A lone phenylalanine, set between a lysine and a serine, stands out in a loop near the N terminus of the target, a pentapeptide repeat protein from Pseudonocardiaceae. Every structure and binding outcome here is a prediction, with no affinity measurement behind it.

Target sequence: MRSVDLSGTKFSPLEFSDVRFEDVELSNAPWHGVRARRTEIVRSRTVGFRLSLASANDVHVDGCRLDYASIHVESVKGAPVFHSCTFREATISGGLSNVVFSDCSLDGVEFEATKAAGCDLTTSRIAGARGLLGPRGARIAAEQAASAAIIIATEAGLRVRAPHLFPRIAIVPTRESE

The starting design, a 72-residue minibinder, cannot be placed reliably on the target. It is the first reference, meaning the best design so far, from which each candidate is made and against which it is judged. All substitutions are in the binder.

Starting sequence: MFSRKQHIKLNFAGAYVKLEIDRETGEPAVSPLSESDEDDTREFNLNGYRFELTQRDGKVSLELLEDLRRRR

Here is the predicted structure of the unmutated complex.
């Protein structure tokens, strides 16, 4: 028996207050325009979950597999906290200011964000994330910067050479946006 | 930090409805916020309780079916 069968169904407009979703089925659910206060989503099935947060105050997502999800954050007030989540092949977009990713795996995620002042990535795995130049102002640890160095350099337009595999081949820099 | 009642507003069977569910006992209440001429029934689980939400003949109801934390 599934804990909550909200998968694949559109529930707009959707407002929550003082709600804990635990062990629920949210795969491919289209939650658009969500206005949430004091809301928890815990250990739920969220593969392909399509979430657009129009307002978020005291919102926590914990222990969820958000692989293939689309997460769009419009509000920065009481920004959501993601704890122990995975985001393989997910897209995270919008304004990420003050959003916290605690102990998450962001490998395989695509950031389509343009501002992230106060966003905290310091305890999460980011080495496999894409779009890391987008969330401007997000905090990372020095160890994370080292582990993501190749991806960051590549996104900044640098050609990263593999010196042990191609010692005799000159790598010719190219401009990617012409 | 959470209040005693959980509040959910959603579209169901062509109508906008408000659900109120007691956090500790699972006691449900539902209020229609708009009219509906569609019929539908949907089961869902929330916090270890199983519910049935029904829209029929212009009336909406929410029934607690089972306390899953106390499975027999």
């Amino acid at each position: 028996m599934r804990s909550v069968d909200l998968s694949g169904t559109k529930f707009s407009p959707l407002e929550f207050s003082d709600v804990r979703f635990e062990d629920v089925e949210l795969s491919n659910a289209p939650w658009h325009g969500v206005r949430a206060r004091r809301t928890e989503i815990v250990r739920s099935r969220t593969v392909g979950f399509r979430l657009s947060l129009a307002s978020a105050n005291d919102v926590h997502v914990d222990g969820c597999r958000l692989d293939y999800a689309s997460i769009h954050v419009e509000s920065v007030k009481g920004a959501p906290v993601f704890h122990s989540c995975t985001f393989r092949e997910a897209t995270i977009s919008g304004g990420l200011s003050n959003v916290v990713f605690s102990d998450c795996s962001l490998d395989g995620v695509e950031f389509e964000a343009t501002k992230a002042a106060g966003c905290d990535l310091t305890t999460s795995r980011i080495a496999g994330a894409r779009g890391l130049l987008g969330p401007r102002g997000a905090r990372i640890a020095a160890e994370q910067a080292a582990s993501a160095a190749i991806i960051i350099a590549t996104e900044a337009g640098l050609r990263v050479r593999a010196p042990h595999l191609f010692p005799r081949i000159a790598i010719v820099p190219t401009r990617e946006s012409e | 930090m959470f209040s005693r009642k959980q509040h959910i507003k959603l579209n169901f069977a062509g109508a906008y409805v408000k659900l109120e569910i007691d956090r500790e006992t699972g006691e449900p209440a539902v209020s229609p916020l708009s009219e509906s001429d569609e019929d539908d029934t949907r089961e869902f689980n929330l916090n270890g309780y199983r519910f049935e939400l029904t829209q029929r003949d212009g009336k909406v109801s929410l029934e607690l079916l089972e306390d899953l934390r106390r499975r027999r």

## Candidate 1

In strand 1, p.His7Lys is predicted to strengthen binding. The binder now takes a defined position, with Lys7 hydrogen-bonded to target Ser17, backbone to backbone. That bond does not require lysine, so the side chain may help indirectly, perhaps by suiting the nearby acidic target Asp18. This becomes the reference.

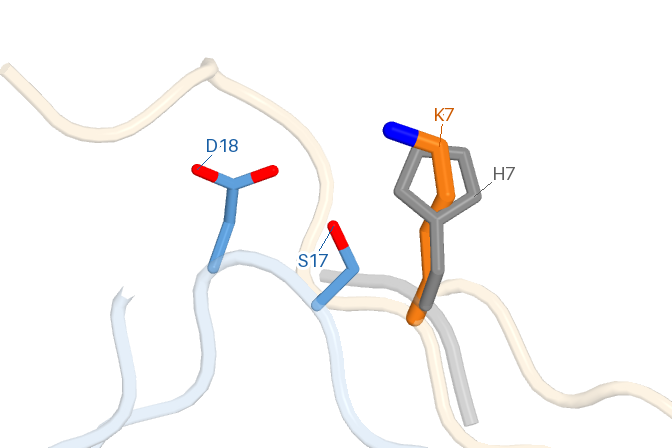
p.His7Lys beside target Ser17 and Asp18, with the old side chain gray, the new one orange and target residues blue. Dashes in these pictures mark polar contacts in a single prediction; only those that persist from model to model count as bonds in the text.

## Candidate 2

The strand 1 substitution p.Lys5Ile scores far below the reference. Lys5 only grazes target Ser17 and Asp18, yet with isoleucine the binder loses its defined position. Such light contact does not explain the drop.

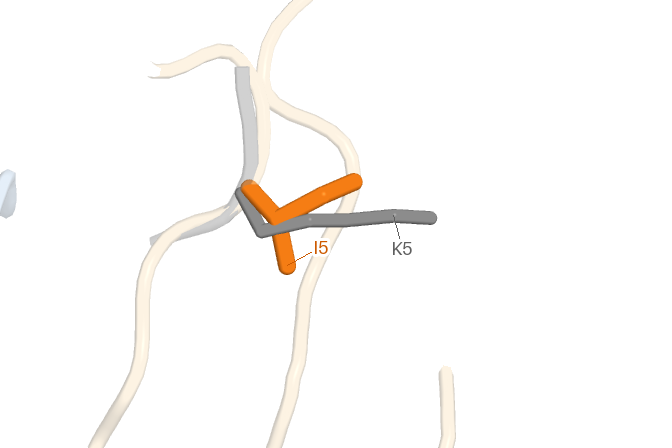
p.Lys5Ile, overlaid on the reference pose, with no target residue near enough to draw.

## Candidate 3

Together, p.Ala13Asn, p.Tyr16Phe and p.Arg23Phe are predicted to destabilize the complex greatly. In the reference, Tyr16 in strand 2 and Arg23 in a loop hydrogen-bond to the backbones of target Pro13 and Asp18, respectively, while Ala13 has no lasting contact. Phenylalanine side chains can make neither bond, which may be why no dependable complex forms, though the three effects cannot be separated.

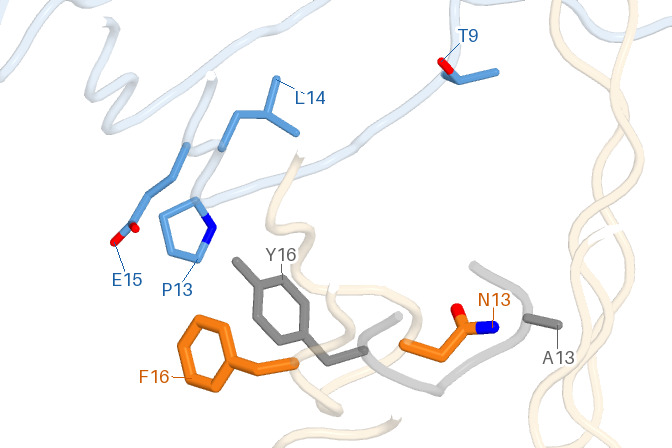
p.Tyr16Phe and p.Ala13Asn with target Thr9, Pro13, Leu14 and Glu15.

## Candidate 4

With p.Gln6Met, the design is a poorer predicted binder. Methionine still lies against target Asp18 and Val19, but lacks the glutamine's hydrogen bond to the target Arg20 backbone. Binder Asn47 also loses its bonds to the backbones of target Arg20 and Glu22. This strand 1 position appears to need a polar tip as well as bulk.

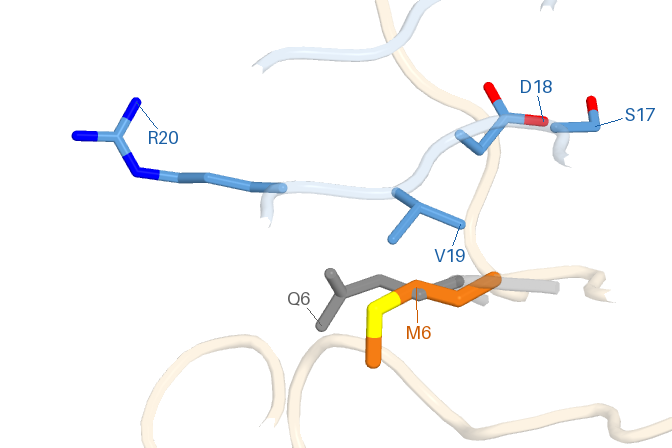
p.Gln6Met alongside target Ser17 through Arg20.

## Candidate 5

The combination of p.Lys5Asn, p.Ala13Val and p.Asn45Met is predicted to be very harmful. Asn45 in strand 4 brushes target Ser3, Val4 and Val24, and the other two residues contribute little direct contact. The variant's placement becomes uncertain, and the contacts single out no cause.

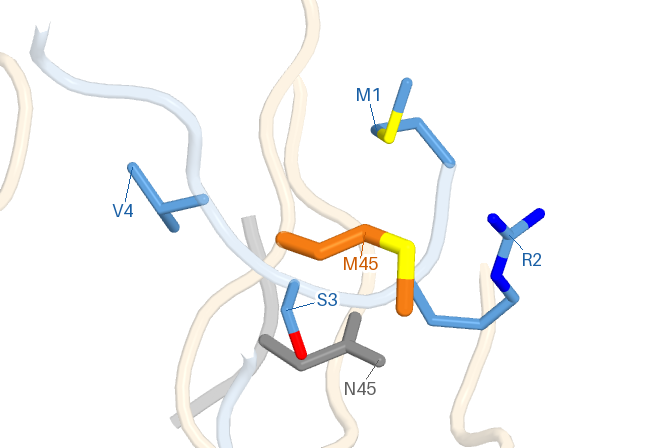
p.Asn45Met on the reference pose, near target Met1 through Val4.

## Candidate 6

Pairing p.Lys7Val with p.Phe12His, both in strand 1, is predicted to weaken binding sharply. The reference pairs Lys7 with target Ser17, while Phe12 has no consistent partner, and the variant does not dock convincingly. Valine could make the same backbone bond, so the lost charge or a change in the binder's own packing may be responsible.

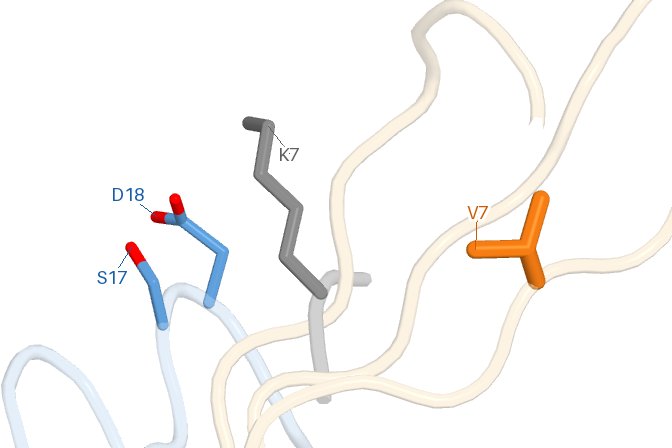
p.Lys7Val superimposed on the reference pose, with target Ser17 and Asp18.

## Candidate 7

Carrying p.Lys7Tyr and p.Asn45Trp, this candidate scores far below the reference. No reliable arrangement remains to replace the Lys7 pairing with target Ser17 or the light Asn45 contacts around target Val4. Large rings may crowd places where the backbones approach closely, but neither substitution is tested alone.

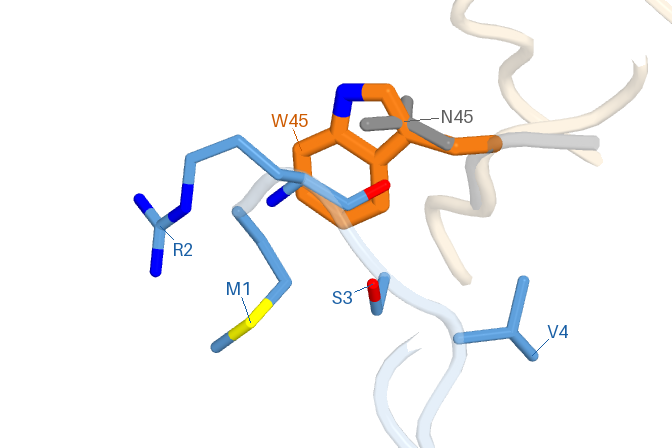
p.Asn45Trp laid over the reference pose, beside target Met1 through Val4.

## Candidate 8

The set p.Phe2Tyr, p.Lys5Asn and p.Ala13Val gives a much poorer predicted binder. Loop residue Phe2 rests on target Asp18, Arg38 and Glu40 in the reference, whereas the variant has no clear placement. The other two substitutions also appear in candidate 5, so the added hydroxyl need not be the cause.

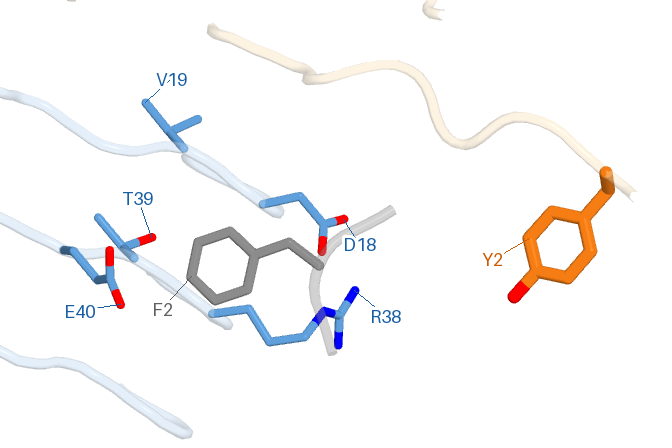
p.Phe2Tyr on the reference pose, near target Asp18, Arg38 and Glu40.

## Candidate 9

On its own, p.Arg23Trp is predicted to destabilize the complex severely. Arg23 donates a hydrogen bond to the target Asp18 backbone, and with tryptophan the docking becomes unreliable. A rigid, neutral ring probably cannot reproduce arginine's reach and charged tip. Candidate 1 remains the reference.

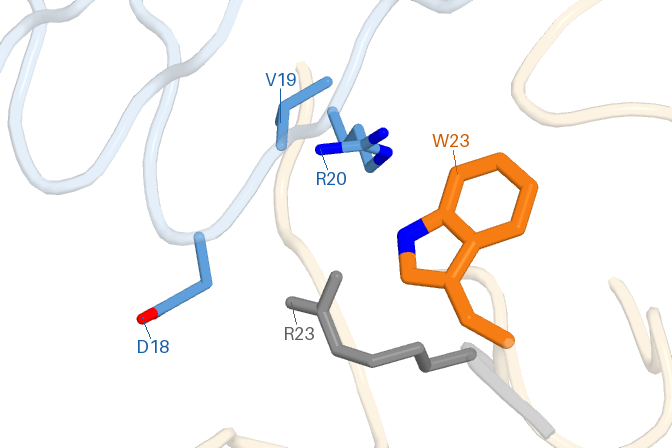
p.Arg23Trp overlaid on the reference pose, with target Asp18, Val19 and Arg20.

## Candidate 10

Introducing p.Met1Phe and p.Tyr16Arg is predicted to be helpful. Arg16 keeps the tyrosine's packing and backbone hydrogen bond at target Pro13 and adds a salt bridge to target Glu15. Binder Lys7 gains another with target Asp18. Position 1 merely trades glancing contact with target Asp18 and Arg38 for the same with Asp58. Arginine looks the likelier contributor, though it is not isolated, and both substitutions enter the reference.

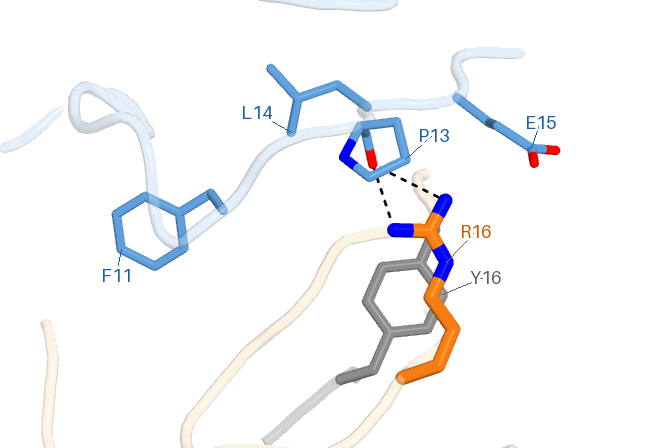
p.Tyr16Arg with target Phe11, Pro13, Leu14 and Glu15.

## Candidate 11

With p.Arg42Tyr, p.Leu46Met and p.Phe51Tyr, the design scores above the reference. In strand 4, Tyr42 maintains packing against target Phe11 and adds a hydrogen bond to the target Asp5 backbone. Position 46 moves from target Phe21 to Met1 and Val4. Binder Ile8 now meets target Phe21 and, along with binder Ile21, target Met1. Position 51, in strand 5, still has no persistent contact.

The Lys7 salt bridge is lost, as are hydrogen bonds from the Asn45 backbone to target Asp5 and from Asn47 to the target Arg20 backbone. Broader nonpolar packing plausibly outweighs these losses. All three substitutions are carried forward.

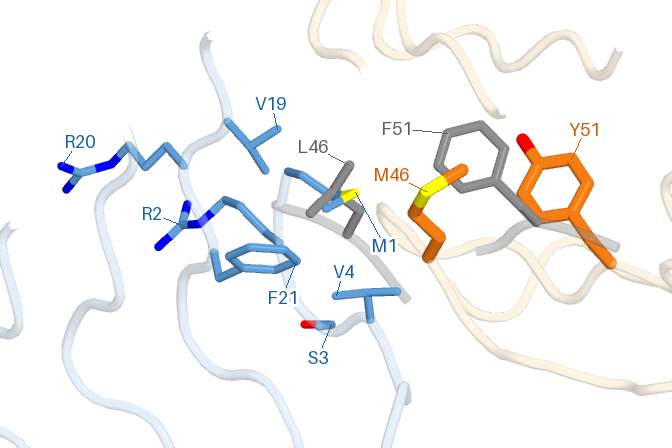
p.Leu46Met and p.Phe51Tyr with target residues including Met1, Val4 and Phe21.

## Candidate 12

The single substitution p.Arg16Phe is predicted to weaken binding. The ring still sits against target Pro13, but the hydrogen bond to its backbone disappears. Since tyrosine and arginine both make that bond, the position seems to favor a donor.

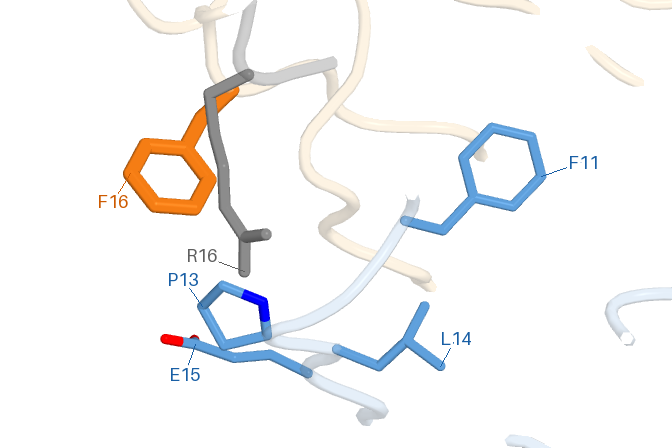
p.Arg16Phe near target Phe11, Pro13, Leu14 and Glu15.

## Candidate 13

A far poorer predicted binder results from p.Asn11Val, p.Tyr42His and p.Met46Thr. In the reference, Asn11 in strand 1 pairs with the target Phe11 backbone and also bonds to that of Ser12. Valine has no polar side chain, and the smaller histidine and threonine may fall short of target Asp5 and Met1, respectively. Any of these could account for the ill-defined complex.

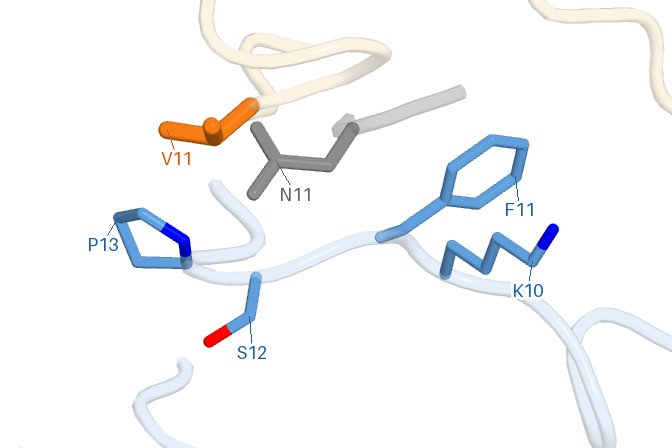
p.Asn11Val beside target Lys10 through Pro13.

## Candidate 14

In strand 1, p.Leu10Tyr is predicted to be harmful. Tyrosine keeps the leucine's contact with target Phe11 and also reaches target Leu6, so the contacts alone do not explain the loss. Its bulk or hydroxyl may suit this nonpolar patch poorly.

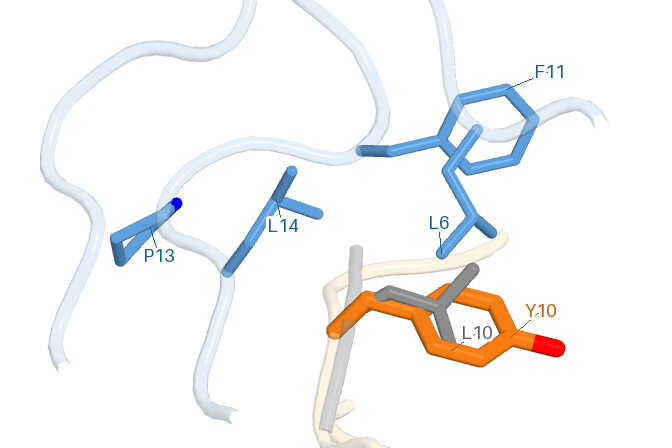
p.Leu10Tyr among target Leu6, Phe11, Pro13 and Leu14.

## Candidate 15

Made together, p.Lys5Ile and p.Glu35Ser are predicted to be harmless, scoring about level with the reference, which is retained. Ile5 skims target Ser17 and Asp18 as lysine does, and loop position 35 has no regular partner either way. The contrast with candidate 2 suggests that context matters: the interface may now be more tolerant, or removing an acid may offset the lost positive charge.

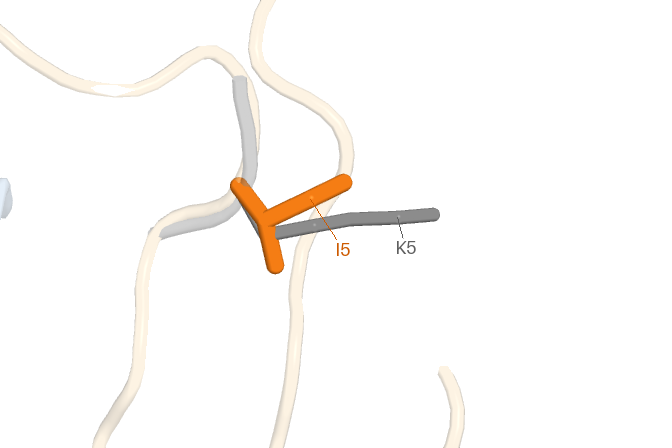
p.Lys5Ile, with no target residue within drawing distance.

## Candidate 16

Combining p.Phe12Ile, p.Arg16Tyr and p.Arg23Leu is predicted to weaken binding greatly. Phe12 only lightly meets target Lys10 and Phe11, while the arginines bond to the backbones of target Pro13 and Asp18. The variant cannot be positioned with confidence. Tyr16 makes its bond in earlier designs, so the loss of Arg23 is a plausible but unproven cause, consistent with candidate 9.

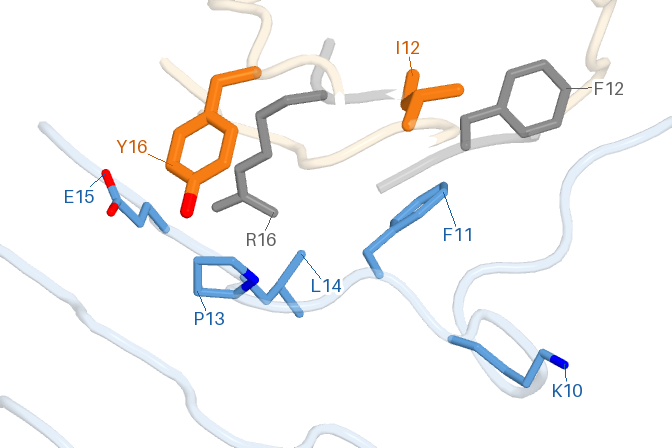
p.Arg16Tyr and p.Phe12Ile with target Lys10, Phe11 and Pro13 through Glu15.

## What the predictions favor

Candidate 11 is the best design, scoring far above the start with a confidently modelled interface. It carries p.Met1Phe, p.His7Lys, p.Tyr16Arg, p.Arg42Tyr, p.Leu46Met and p.Phe51Tyr.

Final sequence: FFSRKQKIKLNFAGARVKLEIDRETGEPAVSPLSESDEDDTYEFNMNGYRYELTQRDGKVSLELLEDLRRRR

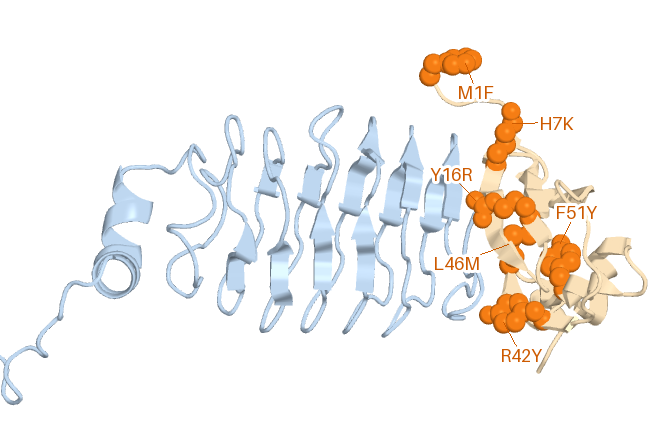
The final complex, with the target pale blue, the binder pale orange and side chains that differ from the start as orange spheres.

The predictions favor a binder that engages this target's exposed backbone. Binder Lys7, Lys9 and Asn11 pair through their main chains with target Ser17, Glu15 and Phe11, while Asn45 and Asn47 pair with target Asp5 and Arg2. Lysine is preferred to histidine at position 7. Hydrogen-bonding side chains at binder Gln6, Asn11, Arg16, Arg23 and Tyr42 reach further backbone groups, and Asp40 complements target Lys10.

Packing completes the modelled interface. Binder Leu10 and Tyr42 meet target Phe11, the nonpolar Ile8, Ile21 and Met46 gather around target Met1, and the Phe2 ring lies on target Asp18, Arg38 and Glu40.

The predictions argue against nonpolar replacements at binder positions 6, 16 and 23, and against tyrosine at position 10. Replacing Lys7, Asn11 or Asn45 also looks risky, though that evidence comes only from combined substitutions.